# Mutating a minibinder against flagellar FliJ

The target, bacterial flagellar protein FliJ: MKRFRFSLQQVLNLKTSQKYQIENEMAALQRQKLNIESNLNDLTNQWQAEQRALAMGAGRKIDADYRIRMGYLDFIDQQIVVENKTLLNVVKQISTTRERLAIVIQEEKVIKKLRDRRYEEHVAAAQKEEQNITDDMVNQRVVQDILRSTLQDK

The starting binder, 86 residues long: MPRRLSPNVADLAEAFLEFLREEGGPDAERALRAARVLKRNPDPSSPEFRRAAEVVLDVLRRTEFKYVRYPGQAVYNAISRVARAA

The two are predicted to dock like this:
């Protein structure tokens, strides 16, 4: 049986490699997203703790601790906004990367289906050739047998 | 001394609602226009702020926060705090 050779194998290999590369990009973006979300959770906890401390001092009038705490709350608010802007950018990159991955997956799938069809054609052709060889061997033996029996009568 | 909506929060609100529009979120176009009104009218005592804030908060309340929970929540909380203080 002849070895199966697929003319677009190098294109398929390229698409598979591109798929893995994009999957790695997606994994990195998802890790970045989780890190930013963790930072936001920490900032939110800090904000809440400072608000509770501020509320506990509600009976005290204005002092230096109050001004420092209000400044820190403002800083935390600013950091929450910055982290959310970064998070939104990462989410947009994840969305774009997901679209790219879907395209490459579909392209890989089409080429794989073509390879499967070519392989089925190859197997069918090989089976037909094996039958032809067997038929030729039988016919050749029949001719030889006829010739042998004809020569033996004399 | 009234608290005005922070320009940074207004920018985040606009960016988030623009993203929501691109993803096909319901009423995102209307909310985005309202967010731009908030950016121009950050004083919570103004009628323009109050009307626009109501639109943005309504849309954010009804919108699922899949994949973008924190930006939507931050915008909602910040606008709510400013509107309530007025």

The site is helical, with target L40, V81, L87, L88 and V91 lying among polar and charged side chains. From the binder's first helix, L12 meets target N84 and K85, F16 meets target L88, and F19 covers target L88, V91 and K92. Binder loop residue V68 rests on target V91, while Y70 and P71, in the fourth helix, share target L87.

All complexes here are modeled, so every binding outcome is a prediction rather than a measurement. Each design modifies the best so far, called the working design. Residues belong to the binder unless marked as the target's.

## V to N at position 9, D to Y at 11, L to R at 12, R to F at 81

How does predicted affinity change? It falls sharply, and no reliable pose emerges. L12 lies against target K85, so arginine there may bring like charges together.

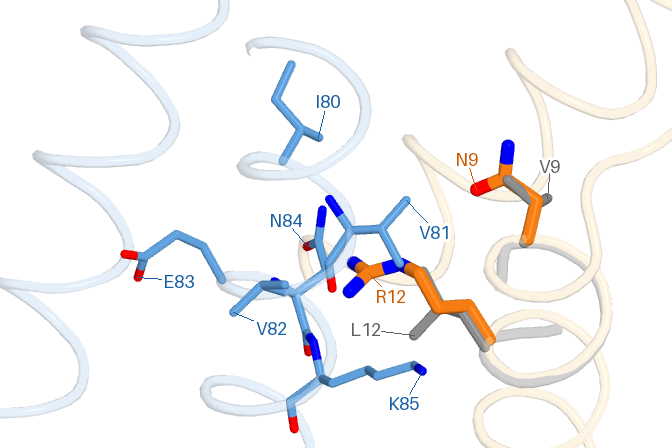
R12 and N9 overlaid on the earlier pose near target V81, N84 and K85, with old side chains gray, new ones orange and target residues blue. Dashes in these pictures mark polar contacts in a single prediction; the text counts only contacts that most of the models share.

## N to A at position 8, F to R at 19, A to F at 74, S to R at 80

True or false: this design is predicted to bind less tightly. True, far less, with no dependable pose. Arginine probably cannot replace the F19 ring over hydrophobic target L88 and V91.

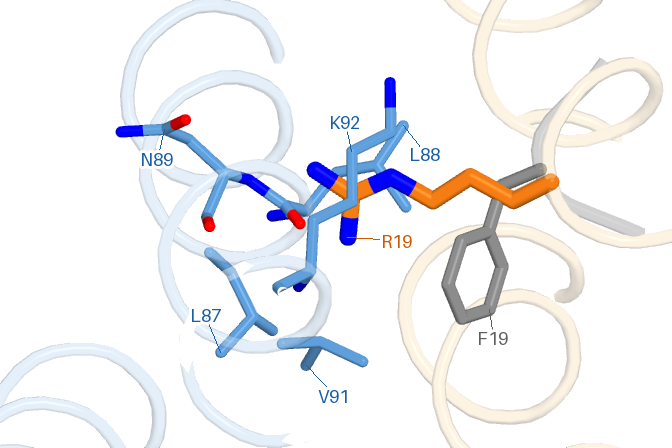
R19 overlaid near target L88, V91 and K92.

## N to L at position 8, A to D at 15, Y to H at 70

Would these mutations help or hurt the modeled interaction? Help, and this becomes the working design. Where alanine made little contact, D15 forms a salt bridge with target K85, a plausible contributor. L8 only grazes target V81, and H70 keeps tyrosine's packing against target L40 and L87, though not E37.

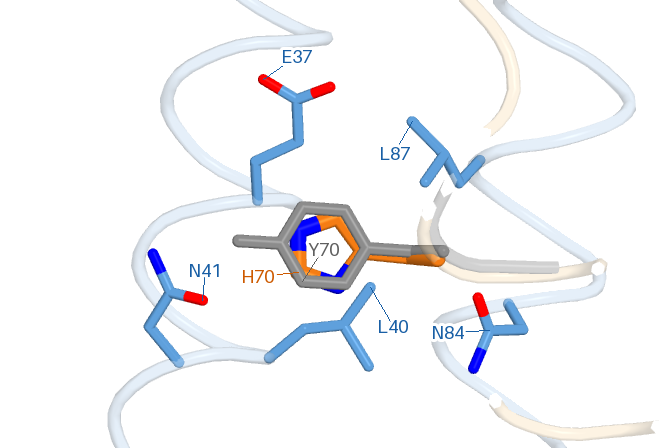
Y to H at position 70, near target E37, L40 and L87.

## L to M at position 12, F to H at 16, E to V at 23, R to I at 81

Would predicted binding suffer? Yes, badly, leaving the pose uncertain. Isoleucine cannot keep R81's salt bridge to target D77, and the more polar histidine may cover target L88 poorly.

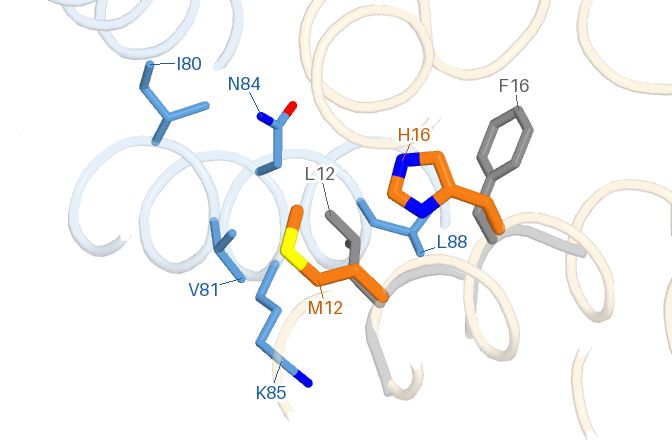
M12 and H16 overlaid near target N84, K85 and L88.

## D to V at position 11, F to I at 19, V to E at 68, R to L at 81

Is the modeled interaction likely to be reinforced? No, severely undermined, with no convincing pose. The bridge to target D77 again loses its arginine, and glutamate would put charge against hydrophobic target V91.

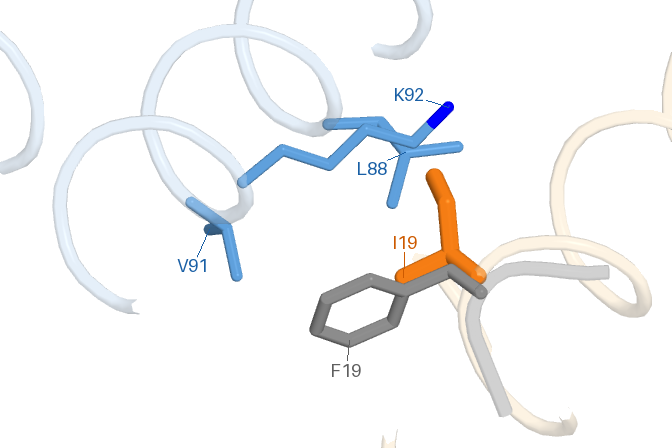
I19 overlaid near target L88, V91 and K92.

## R to L at position 3, Y to F at 67, P to V at 71

Would I regret ordering this design? Probably; predicted binding gets far worse, and placement is unreliable. Losing R3's salt bridge to target D74, or proline's fit against target L87, could be responsible.

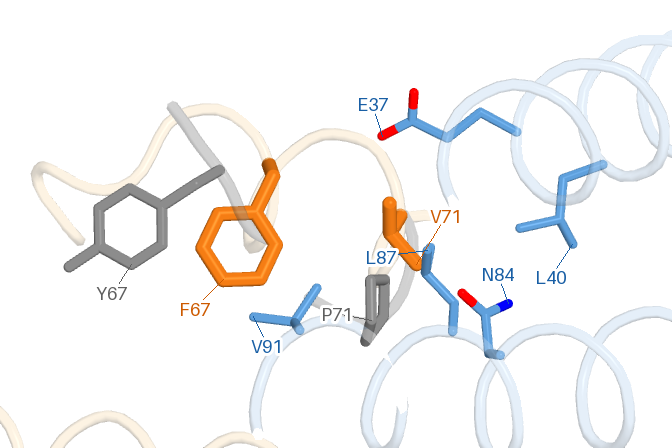
V71 and F67 overlaid near target L87 and V91.

## E to K at position 23, Y to G at 67, V to I at 68, P to T at 71

What happens to predicted affinity? It rises, and all four mutations carry forward. T71 trades proline's contact with target L87 for packing and hydrogen bonds with target N84; threonine offers a hydroxyl and a backbone NH, both absent from proline. K23 hydrogen-bonds to target S95, G67 makes a backbone hydrogen bond with target K33, and I68 stays on target V91. Any of these may contribute.

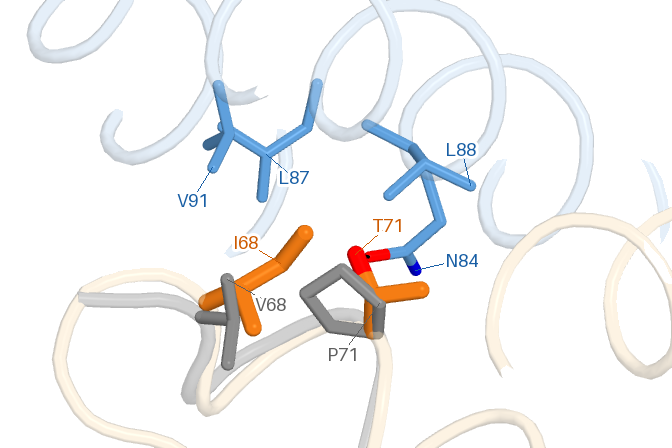
The new T71 and I68 beside target N84, L87 and V91.

## V to L at position 9, D to Q at 11, I to R at 68

True or false: predicted binding weakens. True, greatly, and no clear pose remains. V9 and D11 hardly reach the target, so the likelier cause is swapping I68 for a charged residue against target V91.

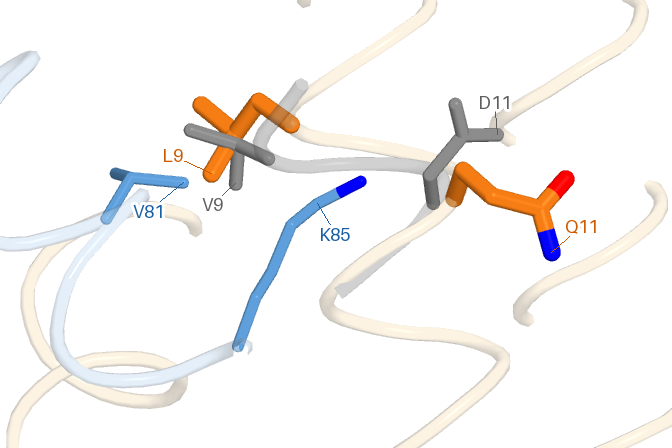
L9 and Q11 overlaid near target V81 and K85.

## I to V at position 68, H to Y at 70, T to N at 71

Would this help or hurt predicted binding? Neither, really, so the working design stays. V68 still meets target V91, Y70 covers target E37 and L40 as histidine now does, and N71 preserves hydrogen bonding to target N84.

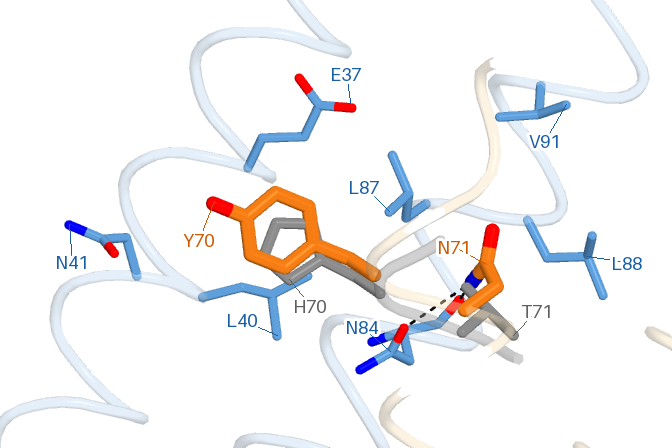
The new N71 and Y70 beside target E37, L40 and N84.

## L to I at positions 8 and 12, F to L at 16, F to I at 19

Would modeled binding suffer? Yes, heavily, with no trustworthy pose. All four remain hydrophobic, but both rings over target L88 disappear, suggesting that shape matters too.

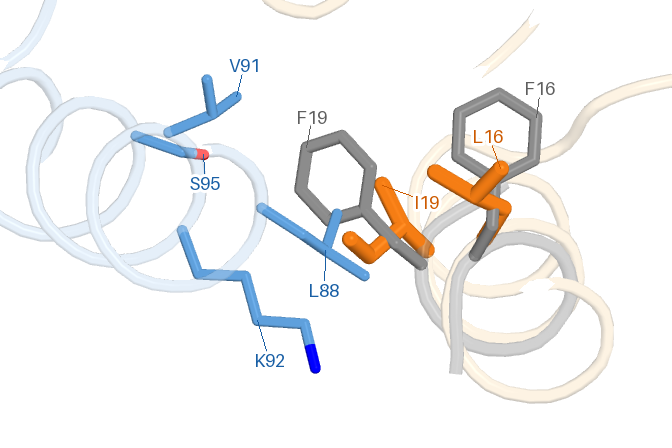
I19 and L16 overlaid near target L88, V91 and K92.

## F to Y at position 16, T to M at 63, E to G at 64

Is the interaction expected to be reinforced? Yes, and this becomes the working design. Y16 keeps a ring on target L88, while positions 63 and 64 make no lasting contact before or after. I68 gains packing against target L87, but K23 loses its bond to target S95. These contacts do not clearly explain the gain.

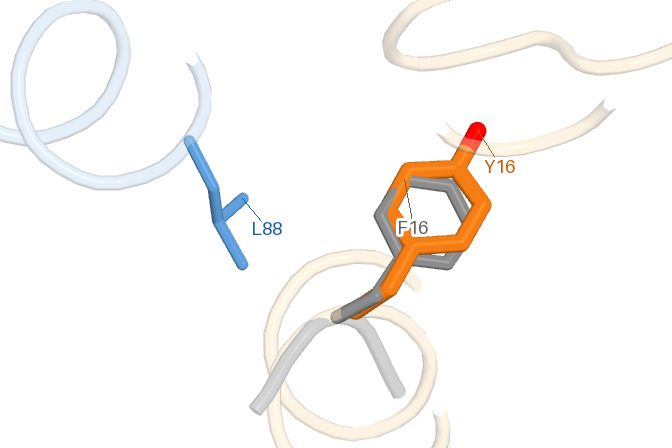
F to Y at position 16, beside target L88.

## V to T at positions 9 and 59, A to L at 83

Would I regret ordering this one? Not really; predicted binding is about unchanged, though the mutations are not kept. T9 brushes target V81 as valine does, and the other two stay off the interface.

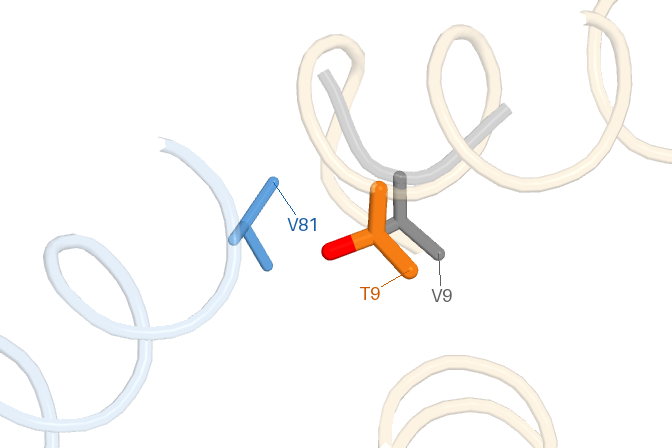
V to T at position 9, beside target V81.

## A to L at position 13, E to I at 14, A to S at 85

How does predicted affinity respond? It holds steady, and the working design stands. None of these residues, old or new, consistently touches the target.

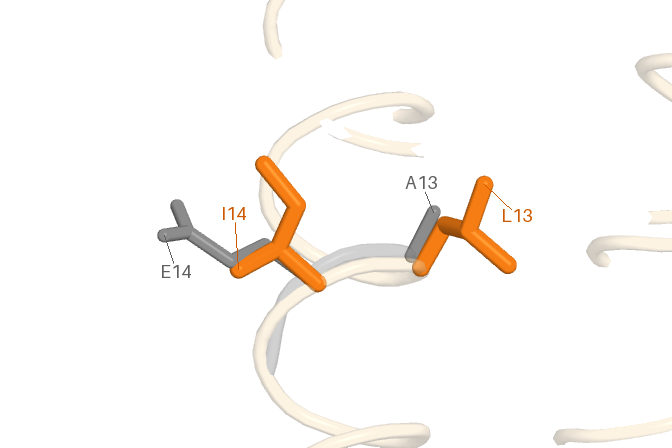
The new L13 and I14, with no target residue close enough to draw.

## V to T at position 59, R to P at 69, A to L at 83

True or false: this design is predicted to bind less tightly. False; it is roughly equal, and nothing carries forward. Even position 69, between two interface residues, makes no steady contact as arginine or proline.

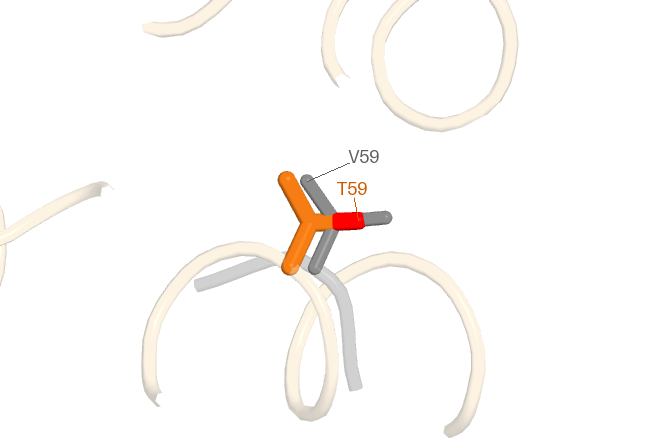
V to T at position 59, with no target residue nearby.

## L to A at position 12, F to W at 19, A to P at 74

Would these help or hurt the modeled interaction? Hurt, greatly, leaving no reliable pose. Alanine probably cannot span target V81, N84 and K85 as L12 does, tryptophan may crowd its site, and proline may distort the fourth helix.

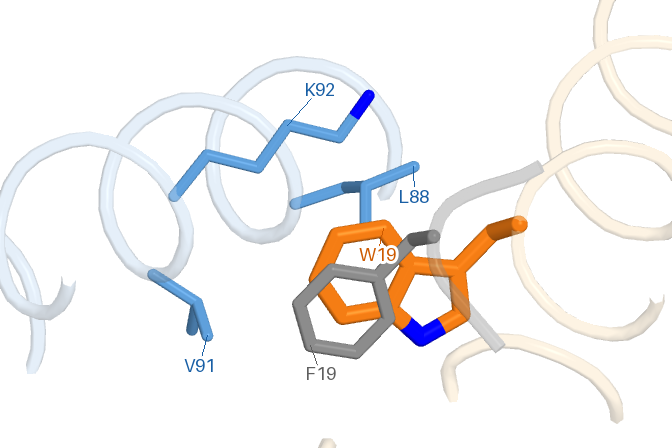
F to W at position 19, near target L88, V91 and K92.

## L to F at position 8, V to M at 9, F to L at 19

Would predicted binding suffer? Yes, severely, and placement is uncertain. Leucine may cover target L88 and V91 less fully than F19, or the larger residues may crowd target V81.

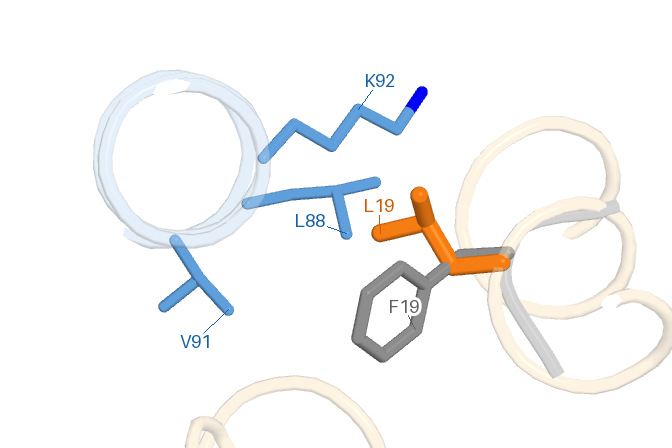
L19 overlaid near target L88, V91 and K92.

## L to Y at position 12, D to K at 15, Y to N at 16

Is the modeled interaction likely to be reinforced? No, greatly undermined, without a convincing pose. D15 now only skims target K85 and K92, but lysine could repel both. Target L88 also loses the Y16 ring, and tyrosine may not fit L12's space.

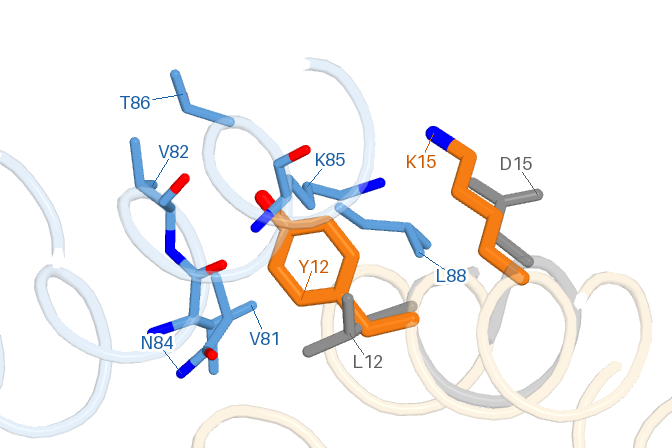
Y12 and K15 overlaid near target N84, K85 and L88.

## D to L at position 15, F to Y at 19, T to R at 71

Would I regret this order? Probably; predicted binding is far worse, with no dependable pose. Arginine seems too long to reproduce T71's close hydrogen bonding to target N84, though the other mutations may share the blame.

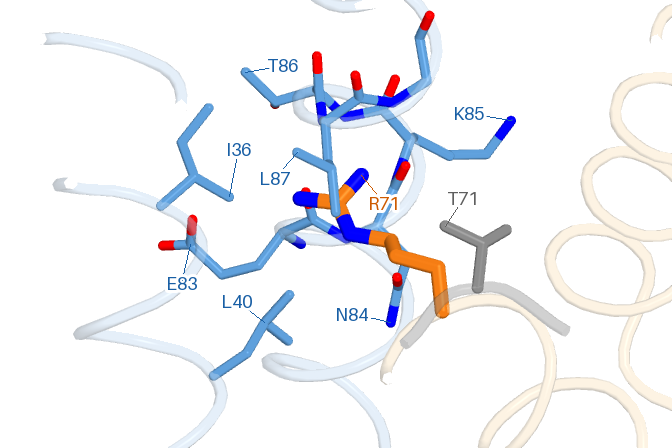
R71 overlaid near target N84, L87 and L88.

## V to F at position 9, Y to F at 16, A to I at 74

How does predicted affinity change? It falls sharply despite new contacts. F9 now presses against target D77 and V81, and I74 against target I80. However, L12 loses its packing with target K85, H70 its hydrogen bond to target N41, and R81 its bridge to target D77. The added bulk may shift the binder off these partners.

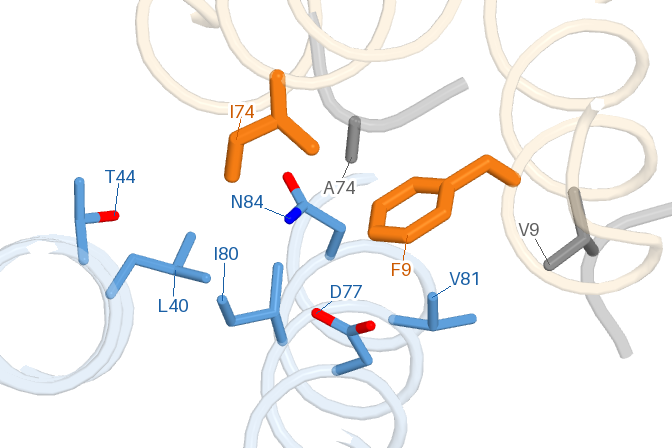
The new I74 and F9 beside target D77, I80 and V81.

## What FliJ wants from a binder

The best design combines the three retained sets of mutations and is predicted to bind far better than the start: MPRRLSPLVADLAEDYLEFLREKGGPDAERALRAARVLKRNPDPSSPEFRRAAEVVLDVLRRMGFKGIRHTGQAVYNAISRVARAA

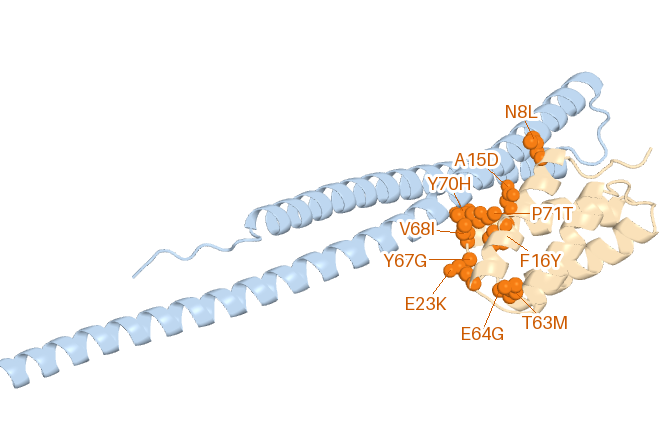
The final complex, with the target pale blue, the binder pale orange and mutated side chains as orange spheres.

Because mutations come in groups, each preference is an inference. The predictions favor leucine at position 12 against target V81, N84 and K85, and a hydrophobic cover for target L87, L88 and V91: tyrosine or phenylalanine at 16, phenylalanine at 19, and isoleucine or valine at 68. Around this core they favor histidine or tyrosine at 70 against target E37 and L40, threonine or asparagine at 71 to hydrogen-bond with target N84, and arginine at 81 to pair with target D77.

They disfavor charge at 68, bulk or proline at 74, hydrophobic replacements for R81, and every tested replacement of L12 or F19, however conservative.